User: The target is a late embryogenesis abundant protein LEA-2 subgroup domain-containing protein from Bacteroidota.

Target sequence: MKNPEFRGIESISMEDVKLGTNTIRLNLKYYNPNSFKGQLKWAEGDAWVDSSFLGHFTVDTALKVPPRQEFIVPVKLNVSMQNMLMVAAPLLSEKKTAIWLRVSGQARAGRSGVYKTVPLKYAGKQSLEELVKE

Starting binder: MNKKEVLKELRKVLKEIMDIPEEFKKQGKGTFSDLWNAIISNPEFARKAVRAMSLIRELFKAVDEEIKRRQ

This is the structural model for those sequences.
């Protein structure tokens, strides 16, 4: 059983700017390398960029994960203005094109109507070229 | 504003904001949340922070338009 493979950002937007919590909406493209279909009921967790806490994400939309196909995961990311700026400032002023991303959370996923809550753990380098490439 | 112009202006504003925390560190100790609260209480610094966030929002909009053109 293999994990979905990240294939890129399909869409990205930020809701109206607030002094407190700001909402970023992402449609992330993944590929299911397995020959079986699955379902994702929900997910949630926290994200860090270069050791700094970025924010909390949720996937509140139940979605089908077809076999051997790409699928879209709609993600809502809540980020404080403070944390967004603390993460963004060194990245953009130094013209970095990659980050070290850490994710810790959980997901409710299943097959054939049988669901389990499983941990989400990730740590690795991620490209930001789509955000910063002119 | 196009993406190139947004990035240029955003980098400028972020650099101005980064200089504020360095100067604040020289003055004393505290958690970053305490330092941030003191900085955001200053109207000039608050405007820079809001401006930076607005430029990030514009950047996301420009990136989203690029993604849609490639599809």
């Amino acid at each position: 059983m293999k994990n979905p493979e990240f294939r890129g950002i399909e869409s990205i937007s930020m809701e109206d700017v607030k002094l407190g919590t700001n909402t970023i909406r992402l449609n992330l493209k993944y590929y299911n390398p397995n020959s079986f279909k699955g379902q994702l009921k929900w997910a949630e967790g926290d994200a860090w960029v270069d050791s700094s806490f970025l924010g909390h994400f949720t996937v509140d939309t139940a979605l089908k994960v077809p076999p051997r196909q790409e699928f879209i995961v709609p993600v809502k990311l809540n980020v404080s203005m403070q944390n967004m700026l603390m993460v963004a400032a060194p990245l953009l002023s130094e013209k970095k094109t990659a980050i070290w991303l850490r994710v810790s959370g959980q997901a409710r996923a299943g097959r054939s109507g049988v669901y389990k809550t499983v941990p989400l753990k990730y740590a690795g380098k991620q490209s930001l070229e789509e955000l910063v490439k002119e | 504003m196009n993406k190139k112009e947004v990035l240029k202006e955003l980098r400028k504003v972020l650099k101005e904001i980064m200089d504020i925390p360095e100067e604040f560190k020289k003055q004393g100790k505290g958690t970053f949340s305490d330092l941030w609260n003191a900085i955001i209480s200053n109207p000039e610094f608050a405007r820079k922070a809001v401006r930076a966030m607005s430029l990030i929002r514009e950047l996301f909009k420009a990136v989203d338009e690029e993604i849609k053109r490639r599809q």

Reply: Every structure and binding effect described here is predicted by computation, not measured.

User: What does K3→L/R57→L/V63→Y do to the binder?

Reply: K3 hydrogen-bonds to the target backbone at E130 and K133, R57 forms a salt bridge with target D16, and V63 touches target I12, E130 and L131. The design scores far below the start. The binder shifts, those polar bonds vanish, and L57 settles against target I12, M14 and I24. Losing polar anchors may let it slide.

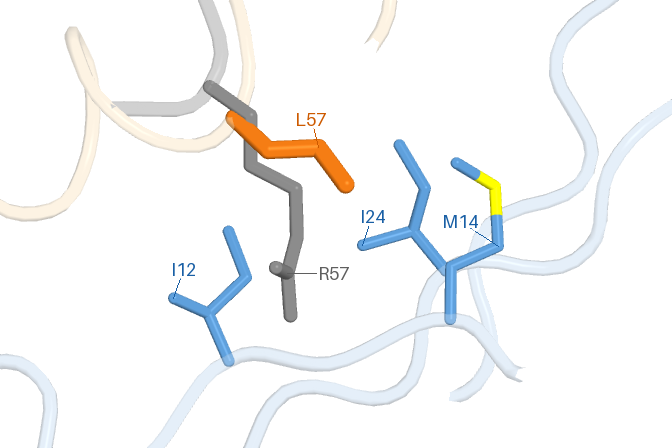
R57→L near target I12, M14 and I24 (blue), old side chain gray and new orange, with the old binder overlaid on the new pose. The close-ups each come from a single predicted structure, whose polar contacts are dashed; some don't hold up in repeat predictions, and the text doesn't count them.

User: What about V50→S/M53→Y?

Reply: V50 only grazes the target, while M53 nestles among its M14, V17, N22, M81, M84 and L85. This underperforms the start in silico. Y53 hydrogen-bonds to target N22 but loses V17, M84 and L85, suggesting that flexible methionine fits this greasy pocket better.

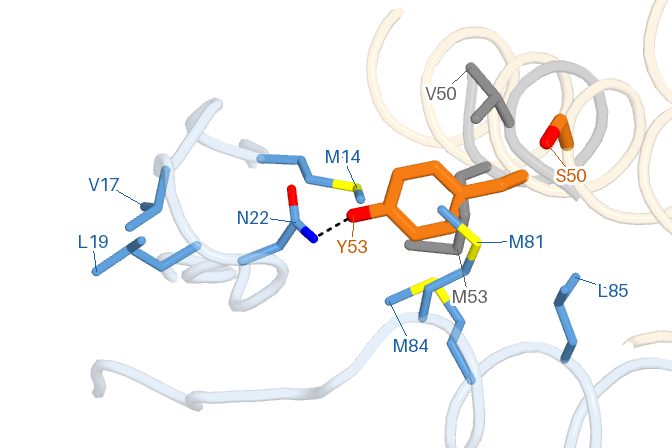
V50→S/M53→Y with target M14, V17, N22 and M81.

User: And P21→F/W36→F?

Reply: P21 has no lasting target contact, and W36, on helix 2, rests on target M81, Q82 and L85. The pair is computed to be favorable and becomes the current lead. F21 stays off the interface and F36 loses target L85, so the contacts don't explain the gain.

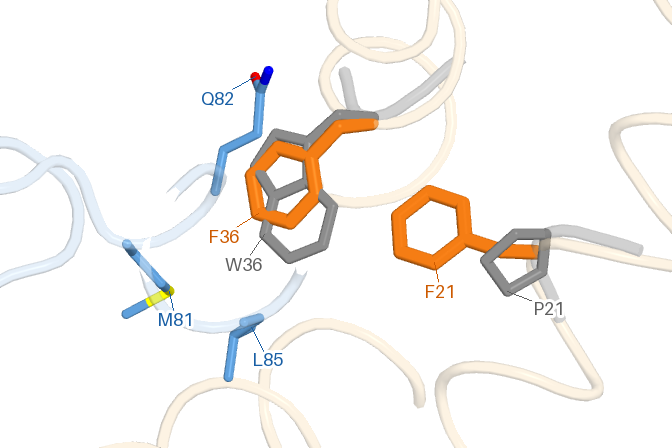
P21→F/W36→F with target M81, Q82 and L85.

User: How does L10→F/A52→R/V63→L fare on that lead?

Reply: L10 touches target L92, A52 brushes target L85, and V63 meets target I12 and L131. The predicted loss is large. No reliable binding arrangement emerges, so crowding by the larger side chains is only a guess.

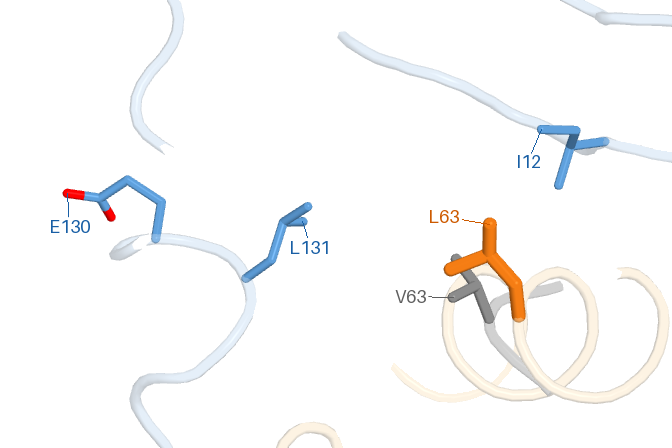
V63→L with target I12, E130 and L131.

User: What happens with K3→R/K4→M?

Reply: K3 bonds to the target backbone at E130 and K133, and K4 lies against target E134. The design scores level with the current lead. R3 bonds to the backbone of target L131 and K133, apparently doing lysine's job, and M4 keeps the old contact.

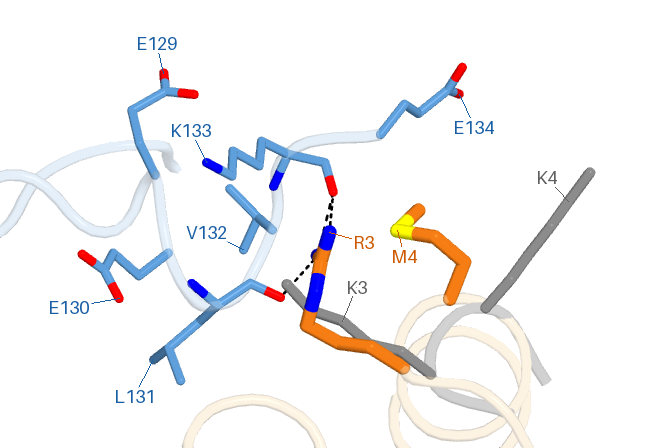
K3→R/K4→M beside target E129 through E134.

User: And A49→G/I56→W?

Reply: A49 skims target M81 and L85, while I56 sits on target M14 and M84. This comes out behind in the prediction. W56 reaches target A88, L92 and L131, but binder M53 loses target L85. The ring may disturb neighboring packing, or glycine may weaken helix 3.

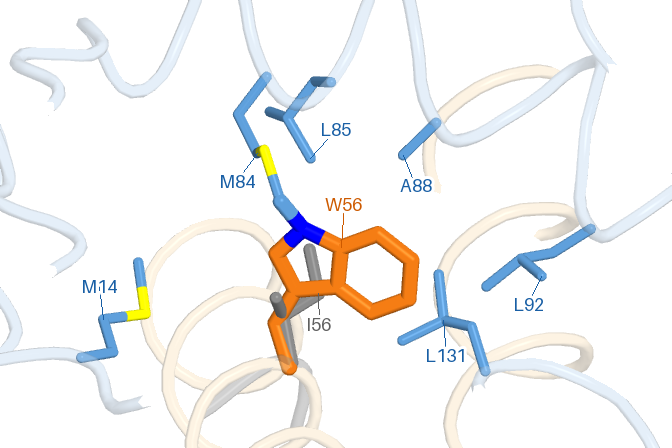
I56→W among target M14, M84, A88 and L92.

User: What of L10→G/R57→E/F60→L?

Reply: L10 contacts target L92, R57 pairs with target D16, and F60 covers target I12, S13, M14, I24 and L131. The combination is computed to be unfavorable. G10 loses contact, L60 covers less, and E57 cannot pair with the acidic target D16. Any of these could contribute.

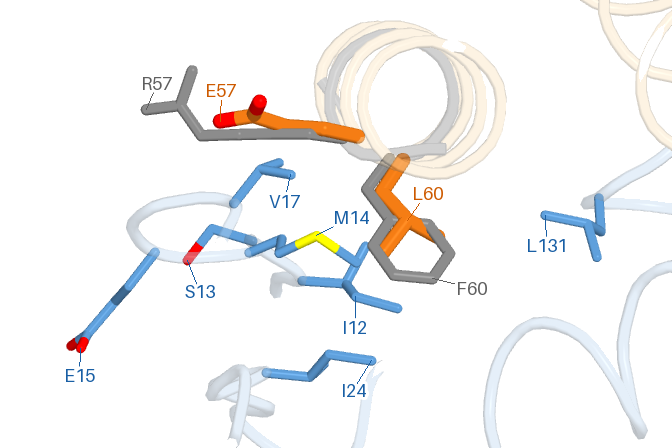
R57→E/F60→L with target I12, M14, V17 and I24.

User: How about K3→I/F36→T/M53→W?

Reply: K3 holds the target backbone, F36 touches target M81 and Q82, and M53 fills the target's methionine-rich pocket. The design falls far behind the current lead in the prediction. W53 adds target V79 and S80, probably too little to offset I3 losing the backbone bonds and T36 losing contact.

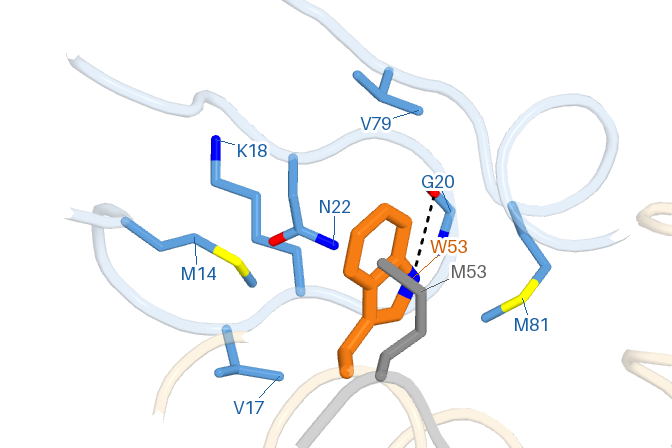
M53→W among target M14, V17, V79 and M81.

User: What does K4→N/R11→D do?

Reply: K4 touches target E134, while R11 salt-bridges to it and contacts target L92 and K95. Predicted binding is essentially unchanged. D11 retains only packing against target L92, and N4 hydrogen-bonds to target E134. The salt bridge seems dispensable, unless the new bond compensates.

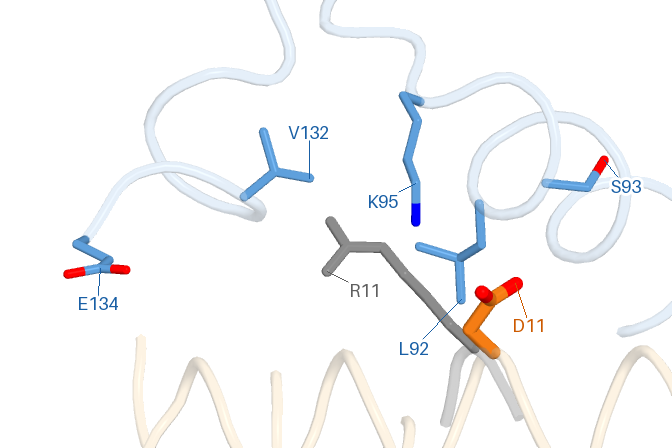
R11→D near target L92, K95 and E134.

User: And S33→Q/F60→W?

Reply: S33 hydrogen-bonds to target Q82, and F60 lies across the target's strands. The result is a predicted loss. Q33 touches that glutamine without bonding, and W60 loses target S13 and I24. Tryptophan may be too bulky here, though the missing bond could also matter.

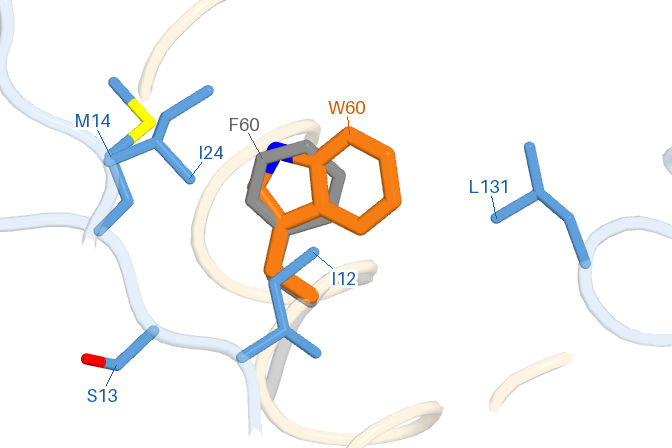
F60→W with target I12, M14, I24 and L131.

User: What about F60→I/D64→N?

Reply: F60 spans the target's strands and its L131, while D64 hydrogen-bonds to the backbone of target I12. This roughly ties with the current lead in silico. I60 keeps the strand contacts and N64 keeps the bond, suggesting that neither the ring nor the charge is essential.

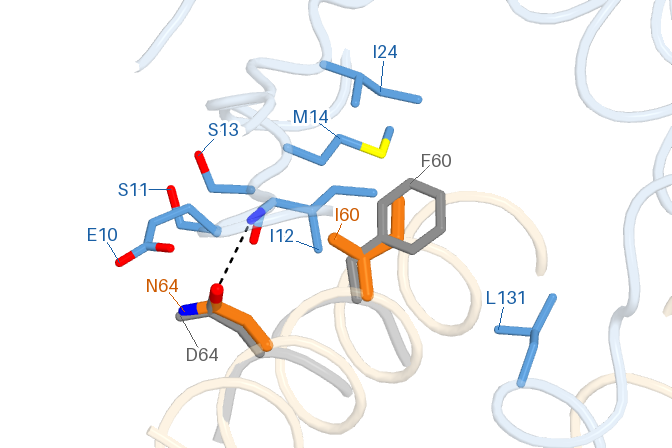
F60→I/D64→N with target S11, I12, M14 and I24.

User: How does K3→I/L7→H/D64→I fare?

Reply: K3 and D64 both bond to the target backbone, and L7 touches target V132 and E134. It underperforms heavily in silico. The binder shifts, with H7 against target L131 and I64 against target I9 and I12. Isoleucine side chains cannot hydrogen-bond, which plausibly releases both anchors.

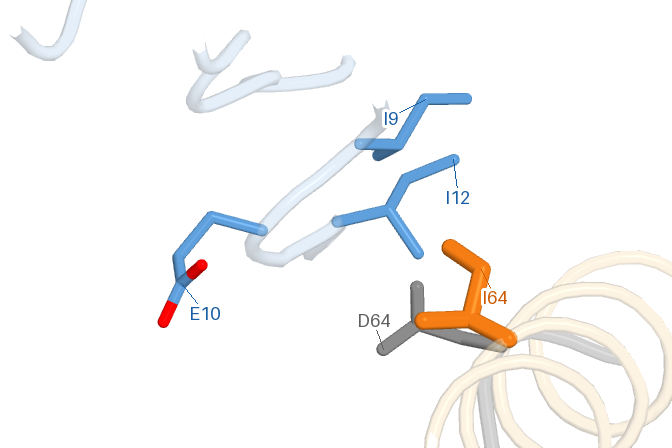
D64→I near target I9, E10 and I12, with the old binder overlaid on the new pose.

User: And M18→Q/D64→E/I67→V?

Reply: M18 touches target A89, D64 bonds to target I12, and I67 leans on target I9 and E10. The design scores below the current lead. Q18 gains a hydrogen bond to target S93, but E64 and V67 hardly engage. Glutamate may be too long for the backbone bond, and valine too short to pack.

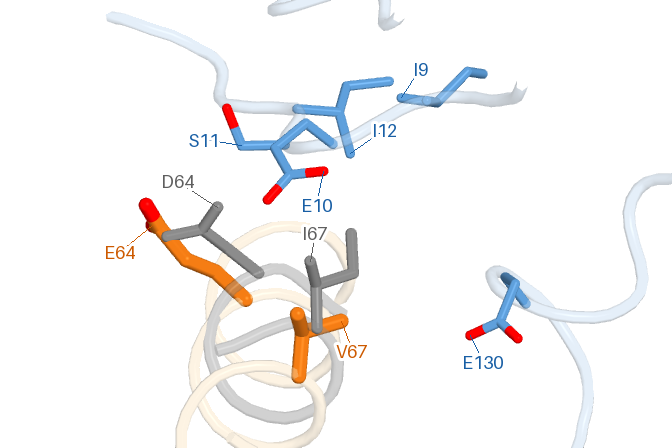
D64→E/I67→V beside target I9 through I12.

User: What happens with K3→D/L10→Y/V63→W?

Reply: K3 bonds to target E130 and K133, L10 meets target L92, and V63 meets target I12 and L131. This is computed to be strongly unfavorable. Y10 keeps its partner, W63 trades target L131 for I9, and D3 disengages, perhaps repelled by the target's acidic end.

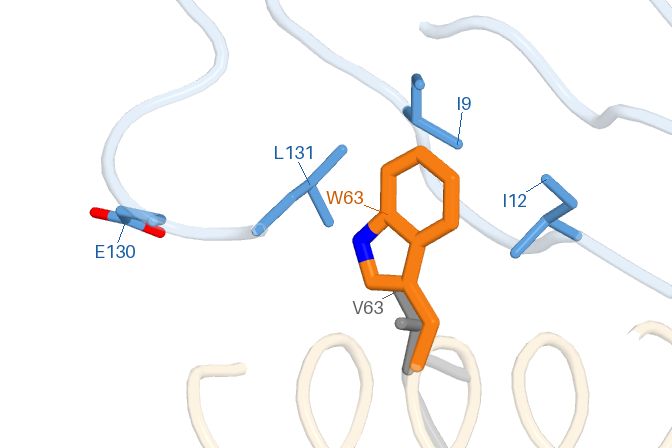
V63→W with target I9, I12 and L131.

User: What of L7→Y/R57→E/F60→S?

Reply: L7 rests on target V132 and E134, R57 pairs with target D16, and F60 covers the target's strands. A large predicted loss follows. Y7 moves to target L92, E57 forfeits the salt bridge, and S60 merely grazes target I12 and M14, likely leaving that hydrophobic patch poorly covered.

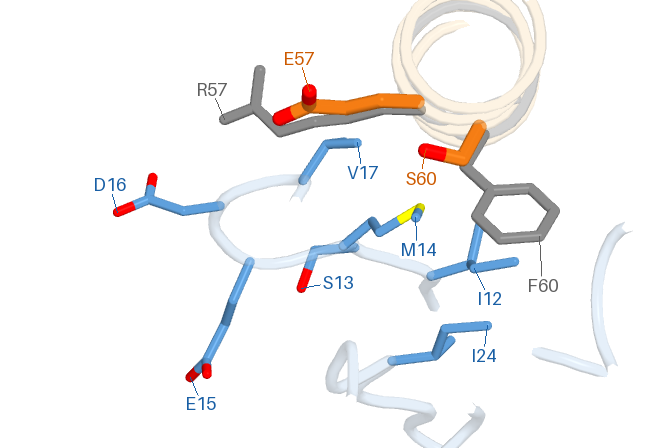
R57→E/F60→S with target I12, M14, D16 and I24.

User: How about F36→W/S54→T/R57→K?

Reply: F36 touches target M81 and Q82, S54 brushes target V17, and R57 bonds to target D16 and the nearby backbone. The design comes out ahead in the prediction and becomes the current lead. Binder W36 and M18 both gain target M86, T54 remains marginal, and K57 keeps the salt bridge without the backbone bonds. The added packing may help, but no mutation can be credited alone.

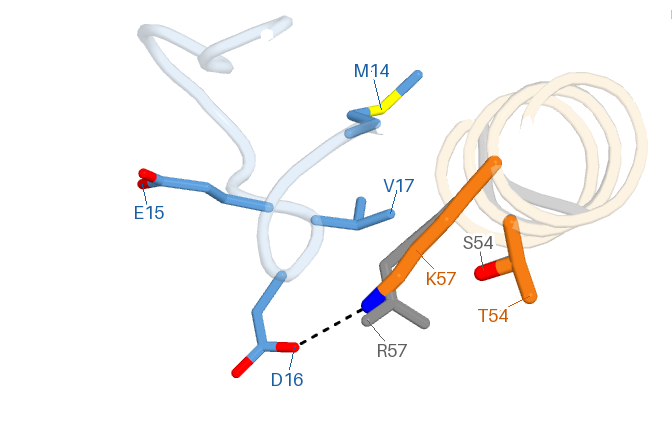
S54→T/R57→K beside target M14 through V17.

User: And S41→K/R70→K?

Reply: S41 has no stable target contact, and R70 salt-bridges to target E130. The prediction hardly moves, so the current lead stays. Neither lysine engages the target steadily, suggesting that this bridge adds little.

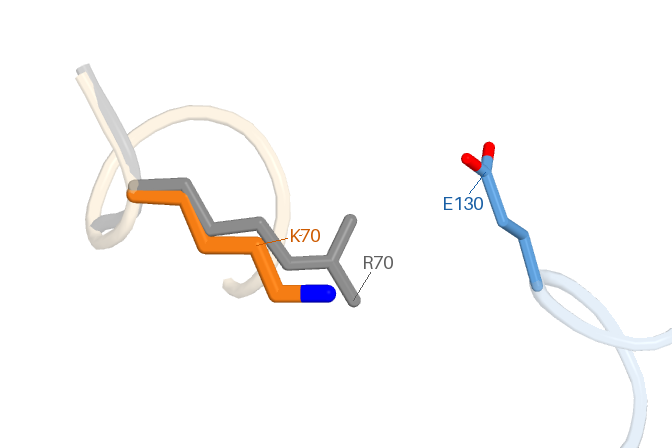
R70→K near target E130.

User: Which design is best overall, and what does this target want?

Reply: The best predicted binder carries P21→F/S54→T/R57→K, with position 36 back to its original tryptophan.

Final sequence: MNKKEVLKELRKVLKEIMDIFEEFKKQGKGTFSDLWNAIISNPEFARKAVRAMTLIKELFKAVDEEIKRRQ

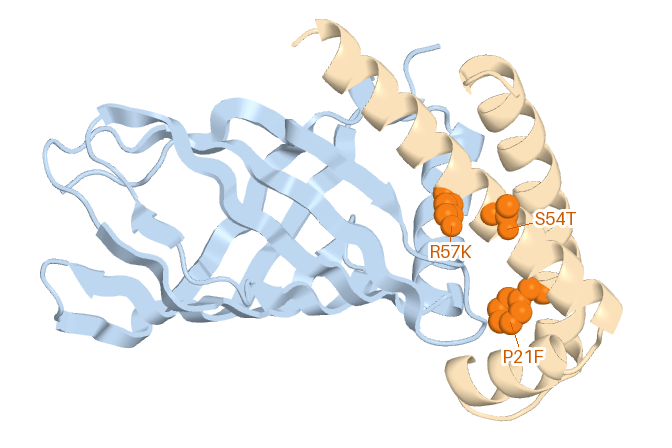
The final complex, target pale blue and binder pale orange, with side chains that differ from the start as orange spheres.

Because mutations come in groups, individual preferences are inferences. The predictions favor a snug hydrophobic face on binder helix 3: methionine at 53, isoleucine at 56, phenylalanine or isoleucine at 60, and valine at 63. They also favor an aromatic residue at binder position 36, against target M81 and Q82.

Around that core, they favor polar anchors on the binder: lysine or arginine at 3 for the target's terminal backbone, lysine or arginine at 57 for target D16, and aspartate or asparagine at 64 for the backbone of target I12. The salt bridges from binder R11 and R70 appear more negotiable. They disfavor designs that enlarge 53, 56 or 63, put tryptophan or serine at 60, make 3 or 57 acidic, or trade polar anchors for hydrophobic side chains.